# Reading an antibody interface with holo-[acyl-carrier-protein] synthase

Target, from Streptococcus agalactiae serotype V: MIVGHGIDLQEIEAITKAYERNQRFAERVLTEQELLLFKGISNPKRQMSFLTGRWAAKEAYSKALGTGIGKVNFHDIEILSDDKGAPLITKEPFNGKSFVSISHSGNYAQASVILEEEK

Starting antibody Fv: VH: EVQLVQSGAEVKKPGASVKVSCKASGYTFTDAVMHWVRQAPGQGLEWIGYINPKLGRATYRRKFQGRVTMTADTSTSTVYMELSSLRSEDTAVYYCARQIEDSDGDAFDYWGQGTLVTVSS VL: DVQVTQSPSSLSASVGDRVTITCRSSQSLLFKEEDLLLSWYLHKPGKAPQLLIYEASTRASGVPDRFSGSGSGTDFTLTISSLQPEDFATYYCQQTYLYLDTFGQGTKVEIK

In silico complex, binder last:
Amino acid sequence: MIVGHGIDLQEIEAITKAYERNQRFAERVLTEQELLLFKGISNPKRQMSFLTGRWAAKEAYSKALGTGIGKVNFHDIEILSDDKGAPLITKEPFNGKSFVSISHSGNYAQASVILEEEK
Amino acid sequence: EVQLVQSGAEVKKPGASVKVSCKASGYTFTDAVMHWVRQAPGQGLEWIGYINPKLGRATYRRKFQGRVTMTADTSTSTVYMELSSLRSEDTAVYYCARQIEDSDGDAFDYWGQGTLVTVSS
Amino acid sequence: DVQVTQSPSSLSASVGDRVTITCRSSQSLLFKEEDLLLSWYLHKPGKAPQLLIYEASTRASGVPDRFSGSGSGTDFTLTISSLQPEDFATYYCQQTYLYLDTFGQGTKVEIK
Repeated sequence: MIVGHGIDLQEIEAITKAYERNQRFAERVLTEQELLLFKGISNPKRQMSFLTGRWAAKEAYSKALGTGIGKVNFHDIEILSDDKGAPLITKEPFNGKSFVSISHSGNYAQASVILEEEK
Repeated sequence: EVQLVQSGAEVKKPGASVKVSCKASGYTFTDAVMHWVRQAPGQGLEWIGYINPKLGRATYRRKFQGRVTMTADTSTSTVYMELSSLRSEDTAVYYCARQIEDSDGDAFDYWGQGTLVTVSS
Repeated sequence: DVQVTQSPSSLSASVGDRVTITCRSSQSLLFKEEDLLLSWYLHKPGKAPQLLIYEASTRASGVPDRFSGSGSGTDFTLTISSLQPEDFATYYCQQTYLYLDTFGQGTKVEIK
């Protein structure tokens, strides 16, 4: 049974400005494993798209739980890639099935998160 | 030691522009973001925006978008804030403030002495 | 948009009093367990603002032990354990979130 659904739309330029103000912003948003992926992206636009997508996904996740991000730390949620390159939630506070999709268009990233009880 | 020295007081008429300077010393100028904050008489502190002097890129509070321009001159370690289309509500003390250098937070650890800008008819 | 509201707007106190000022954010902001992007400043007329506390509870260099900050989620407190003559000032909280910095409206601490 689906018990939560969240969506977030985030402007990439806003995230880029936050990162440029203090590059530790990436460490605040990303887990250590996500940060390794981030640092491995050589193209600056793709790097900012990655960061923005993870931000949007974690915000969407928090909305799906019915809480703002402040109660769910950004580091409680980890999104890596599966063997097909699709985003996969690998660390999370929800005890059940979770699904994430991330899309980019123009100067925006959007994420959708669905939470499903297994029982 | 870290010092931020601002230009002197200005008196302007409505519709004019003002350009306030902030000269930094005692640290590597390009290592810290510089913010601008103002206080109108009887009012609280109001954040205007910042410039990253390494990149020469600025971000402004929406209220000031289109009227404010921030620039940095790395050869003189000086940041400038220009505010155009001045109105009486822009009468304030304008401060430059350095963002904490070591990235532990986003607080402002050193401030300039302030520049009074008076806008009067 | 993140908004920050201080309480009270002003208070009267005597030297030696314990003073508590609160700051409430419209949005909870916690990136790591202890990363709270909330700061406190002291401001006296004719002087530049002075940083007191950053990251909610970390005392800035040279700030006396009587100043302490605490809080979690959306509710933050600045405490002055024993008010001194030099502490009569206006106090501001500041929240930094993404690309927005917002100061609270200020709390004026006046001599009784």

The site on the synthase combined a basic patch (Lys17, Arg21, Arg24, Arg28) with hydrophobic surface around Phe25, Trp55 and Phe74. Antibody residues carry a VH or VL label here, and unlabelled residues are the target's. Numbering is sequential along each chain.

All structures and binding outcomes below were predicted by computation, and none is a laboratory result. Each candidate was built on and compared with the reference, meaning the best design up to that point.

## CDR-L1 and the basic patch

The first candidate, VL Lys32→Ser with VL Thr96→Val, outperformed the starting design by a wide margin in silico and became the reference. VL Lys32 had rested against His75 with its positive charge near Arg24, whereas serine only grazed Asn73. VL Val96 packed against Arg21, which threonine had scarcely reached. Less repulsion and better packing could each have contributed.

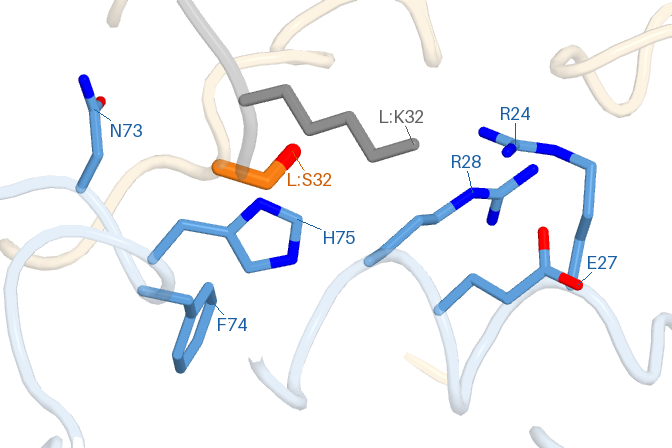
VL Lys32→Ser near Arg24, Asn73 and His75, with the old side chain gray, the new one orange and target residues blue. Throughout, dashed lines are the polar contacts of just the one model drawn; the description keeps to bonds found in a majority of the models.

VH Asp106→Tyr with VL Glu33→Asp ran about level with the reference and was not kept. Tyrosine gave up salt bridges to Arg21 and Arg28, but lay against Arg21 and Asn22 and hydrogen-bonded to Arg28, perhaps an even trade. VL Asp33 only brushed Asn73.

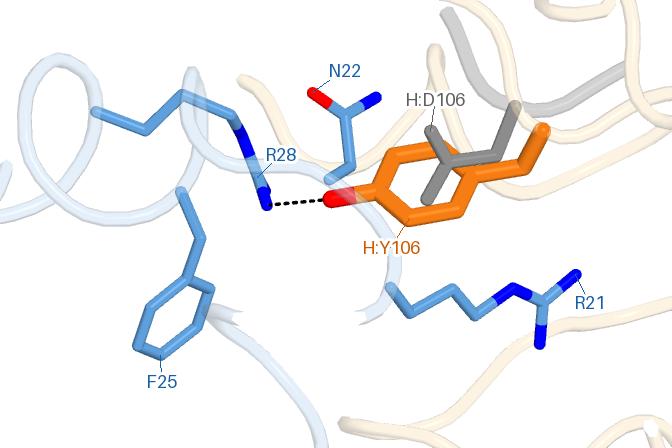
VH Asp106→Tyr beside Arg21, Asn22 and Arg28.

Combining VL Glu33→Gln with VL Asp101→Ile outperformed the reference in silico, and both substitutions were carried forward. VL Glu33 had lacked a steady contact, but glutamine settled against Arg28, Asn73 and Phe74, hydrogen-bonding to Asn73 and the Phe74 backbone. An amide can donate hydrogen bonds as well as accept them, which may have suited this stretch. VL Ile101 replaced a salt bridge to Arg21 with packing, and VH Asp106 lost its bridge to Arg28.

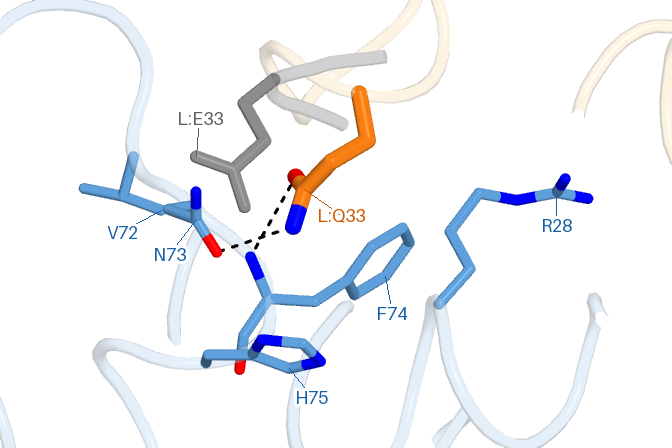
VL Glu33→Gln with Arg28, Asn73 and Phe74, the old binder overlaid on the new pose.

VL Leu30→Ser plus the reversion VL Ile101→Asp made little predicted difference, so the reference stood. Serine exchanged leucine's packing on Ser62 and Lys63 for a hydrogen bond to Glu59. VL Asp101 recovered its Arg21 salt bridge, while hydrogen bonds from CDR-L1 to Lys71 and Asn73 disappeared. Gains and losses may have cancelled.

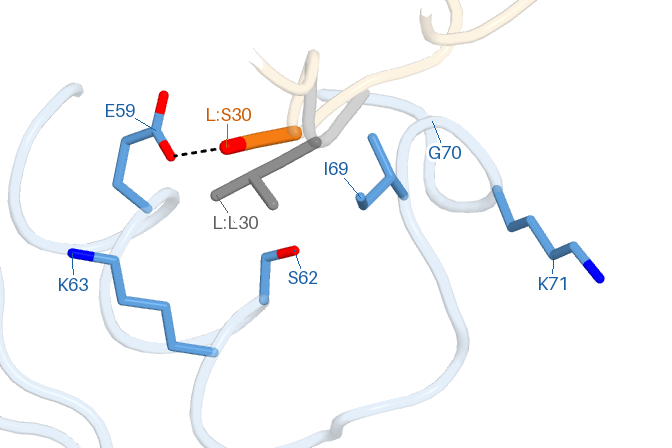
VL Leu30→Ser near Glu59, Ser62 and Lys63.

## CDR-H3, CDR-L3 and their neighbours

VH Gly105→Arg with VL Val96→Thr underperformed heavily in silico and was dropped. Arginine, like glycine, hardly touched Asn22, while VL Thr96 made a backbone hydrogen bond to Arg21. The pose shifted, and the backbone bonds from VH Ser103 to Asn22 and VL Leu29 to Lys71 were lost. CDR-H3 may have needed glycine's conformational freedom, though neither substitution was tested alone.

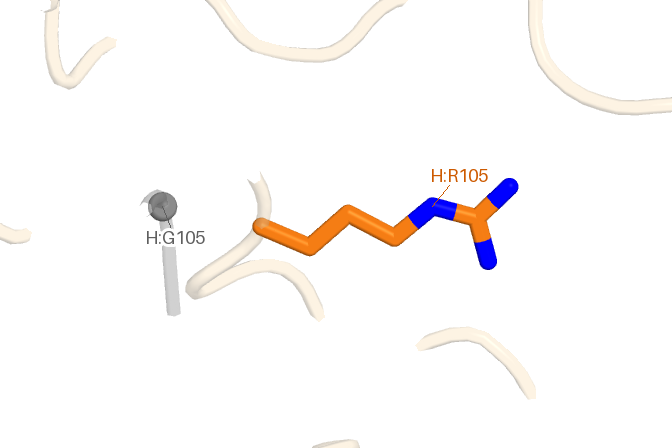
VH Gly105→Arg, with the old binder overlaid on the new pose and no target residue near enough to draw.

A candidate carrying VH Arg57→Lys and VH Asp104→Asn roughly matched the reference without replacing it. Lysine preserved the salt bridge to Glu20. Asparagine turned the Arg24 salt bridge into a hydrogen bond and retained the backbone bond to Arg28, suggesting that a neutral polar group sufficed there.

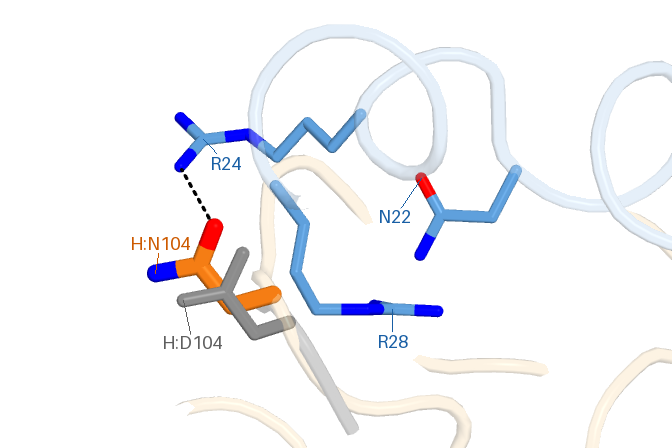
VH Asp104→Asn beside Asn22, Arg24 and Arg28.

With VH Gly105→Asn and VL Tyr99→Glu, the design underperformed by a large margin in silico. The contacts explained little: asparagine still only skimmed Asn22, and glutamate retained tyrosine's contacts with Ala14, Lys17 and Arg21. Elsewhere, VL Gln33 lost its hydrogen bond to Asn73. Losing either the flexible glycine or the aromatic ring could have mattered, and the reference stayed.

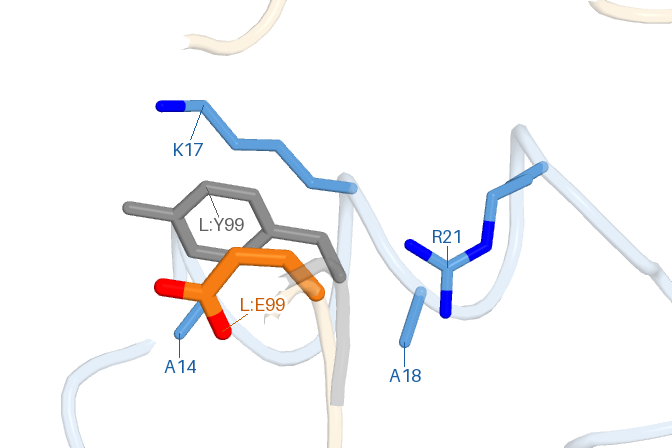
VL Tyr99→Glu near Ala14, Lys17 and Arg21.

VL Leu98→Gly with VL Tyr99→Asp also fell far short of the reference. Glycine kept a backbone hydrogen bond to Arg21 but had no side chain to cover Phe25 and Trp55. Aspartate touched Ala14 and Ala18 and no longer reached Lys17. The loss of hydrophobic surface from CDR-L3 was a plausible cause.

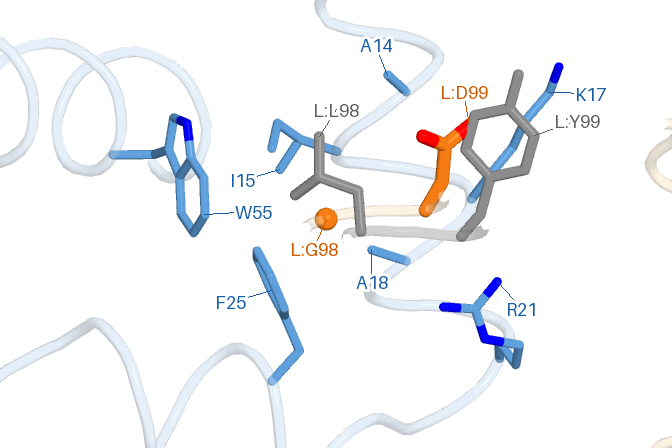
VL Leu98→Gly and VL Tyr99→Asp with Ala14, Lys17, Phe25 and Trp55.

## Around Arg21 and the aromatic surfaces

Pairing VH Tyr50→Arg with VL Phe31→Met underperformed sharply in silico, and neither was kept. VL Phe31 had nestled between the helix bearing Lys58, Glu59 and Ser62 and the stretch from Val72 to Ile77. Methionine lost Glu59, Ser62 and Ile77, apparently filling that space less well. VH Arg50 retained tyrosine's contacts with Lys17 and Arg21 but brought positive charge beside them, and neighbouring CDR-H2 contacts with Glu20 were lost.

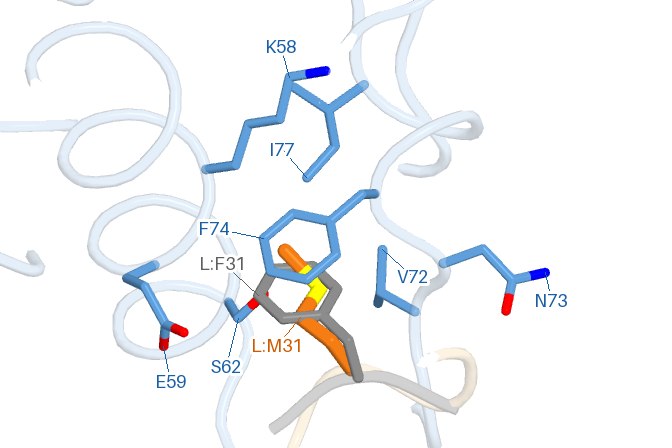
VL Phe31→Met among Lys58, Glu59, Ser62, Phe74 and Ile77.

VH Asp106→Glu with VL Ile101→Asp outperformed the reference in silico and took its place. The longer glutamate formed salt bridges to Arg28 as well as Arg21, and packed against Asn22. VL Asp101 added a salt bridge to Arg21 while still packing against it. Acidic groups from both chains now met that arginine, which probably improved the charge match.

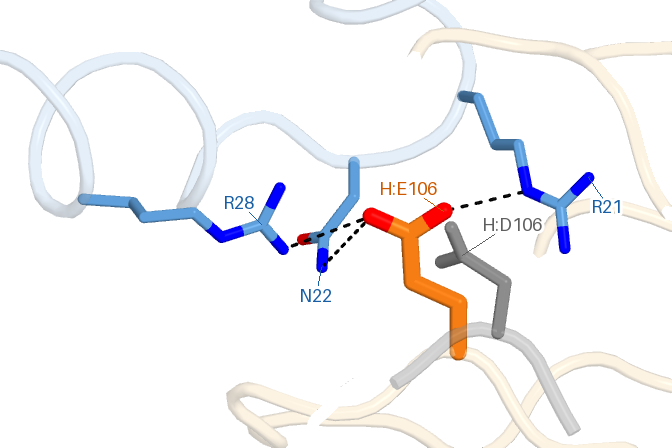
VH Asp106→Glu beside Arg21, Asn22 and Arg28.

The candidate with VL Leu98→Tyr and VL Asp101→Tyr greatly underperformed in silico and was discarded. No reliable pose emerged, so its contacts could not be read. Bulky rings may have fitted poorly where leucine had met Ala18, Phe25 and Trp55 and aspartate had paired with Arg21.

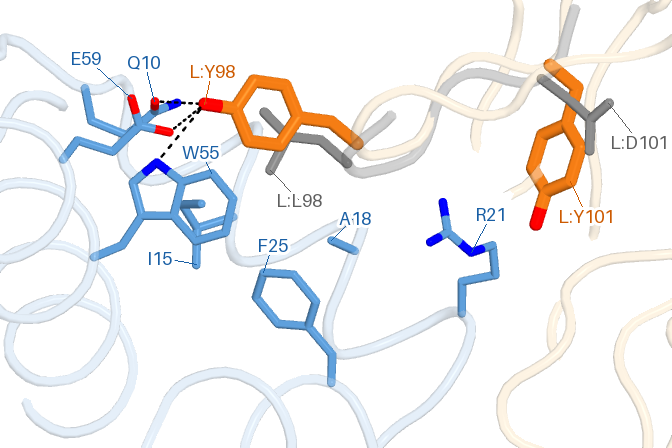
VL Leu98→Tyr and VL Asp101→Tyr with Ala18, Arg21, Phe25 and Trp55.

VH Ala32→Pro with VH Glu106→Asp performed about the same as the reference, which remained in place. Neither residue at VH 32 steadily touched the target. Aspartate lost packing on Asn22 but this time bridged to Arg21 and Arg28. That hinted that glutamate's extra length was dispensable, and that the earlier gain owed more to VL Asp101.

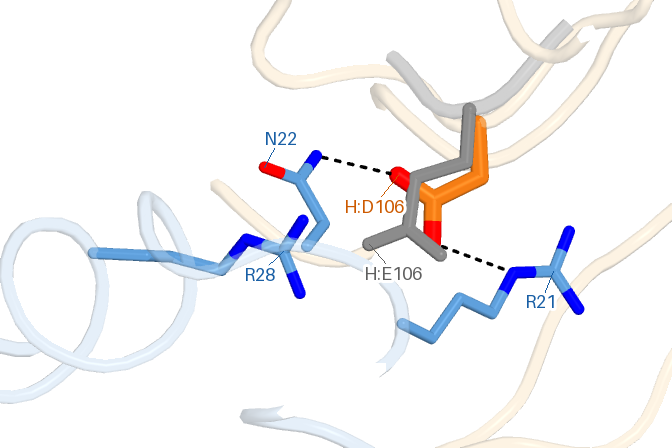
VH Glu106→Asp near Arg21, Asn22 and Arg28.

VL Leu98→Phe together with VL Tyr99→Asp underperformed in silico and was set aside. Phenylalanine kept Ala18 and Trp55 and reached Gln10 and Ile15, but lost Phe25. Aspartate lost Ala14, and several VH contacts also dropped away. A larger hydrophobic residue at VL 98 apparently either fitted less well or could not offset the missing tyrosine.

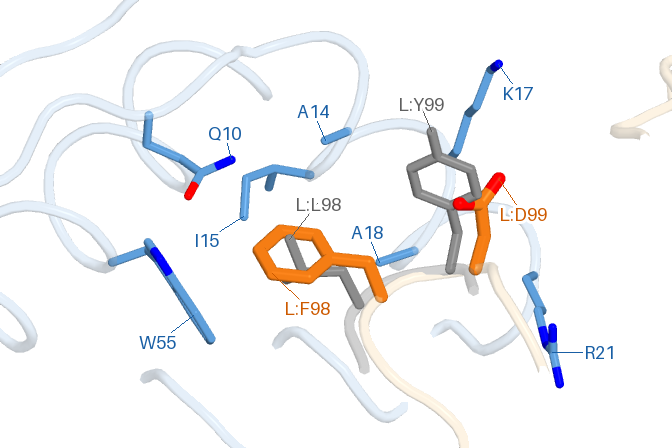
VL Leu98→Phe and VL Tyr99→Asp with Gln10, Ala14, Ile15 and Trp55.

Introducing VL Phe31→Ser and VL Asp101→Arg left the candidate far behind the reference in silico. Its pose was too uncertain to interpret. Serine presumably could not fill the space phenylalanine had occupied, while arginine put a like charge where Arg21 had had an acidic partner.

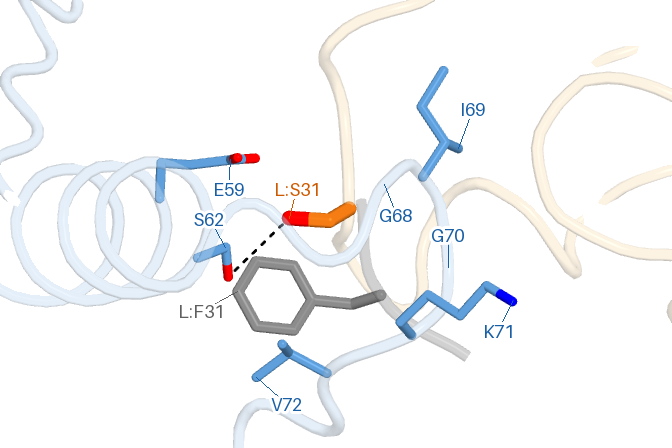
VL Phe31→Ser near Glu59, Ser62, Lys71 and Val72.

VH Tyr50→Asp with VL Leu37→Asp underperformed severely in silico and was not adopted. The aspartates formed salt bridges to Arg21 and Arg28, respectively, but gave up packing on those arginines. Tyrosine's hydrogen bond to the Lys17 backbone went too, as did backbone bonds from CDR-H3 to Arg21 and Arg24. Added charge apparently could not replace close packing.

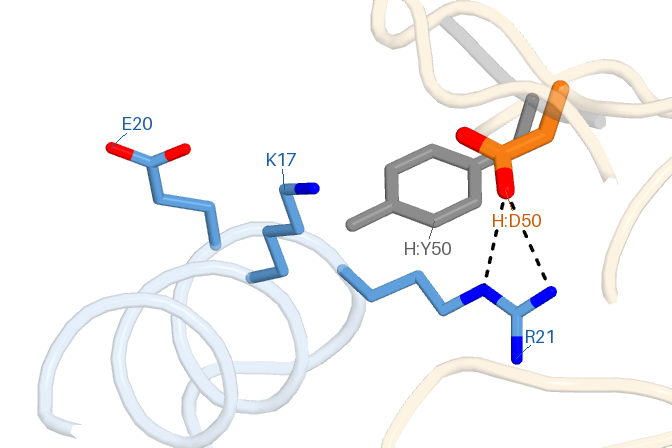
VH Tyr50→Asp beside Lys17, Glu20 and Arg21.

## The interface as a whole

The best design overall carried VH Asp106→Glu, VL Lys32→Ser, VL Glu33→Gln and VL Thr96→Val, with VL 101 back at its original aspartate. It far outperformed the start in silico, and its interface was predicted with confidence.

Final sequence: VH: EVQLVQSGAEVKKPGASVKVSCKASGYTFTDAVMHWVRQAPGQGLEWIGYINPKLGRATYRRKFQGRVTMTADTSTSTVYMELSSLRSEDTAVYYCARQIEDSDGEAFDYWGQGTLVTVSS VL: DVQVTQSPSSLSASVGDRVTITCRSSQSLLFSQEDLLLSWYLHKPGKAPQLLIYEASTRASGVPDRFSGSGSGTDFTLTISSLQPEDFATYYCQQVYLYLDTFGQGTKVEIK

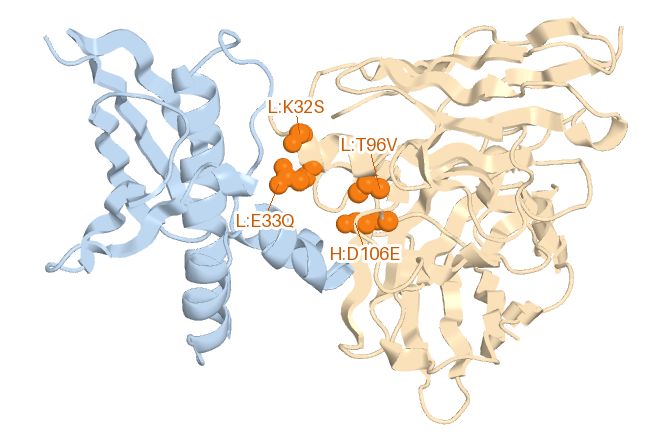
The final complex, with the target pale blue, the binder pale orange and side chains that differ from the start as orange spheres.

Because substitutions came in pairs, the preferences at single positions remained inferences. The predictions favored meeting the target's arginines with both charge and packing: aspartate at VL 101 and either acid at VH 106, with VH Tyr50 and VL Val96 against Arg21 and VL Leu37 against Arg28. Either arginine or lysine at VH 57 served Glu20, and VH 104 tolerated a neutral amide.

In CDR-L1 they favored an aromatic VL Phe31 followed by the uncharged, polar VL Ser32 and VL Gln33. In CDR-L3 they favored VL Leu98 over Phe25 and Trp55, and VL Tyr99 along Ala14 and Lys17. They argued against adding positive charge near Arg21 or Arg24, replacing VH Gly105, shrinking VL Phe31, making VL Leu98 much smaller or larger, and trading the packing residues at VH 50, VL 37 and VL 99 for acids.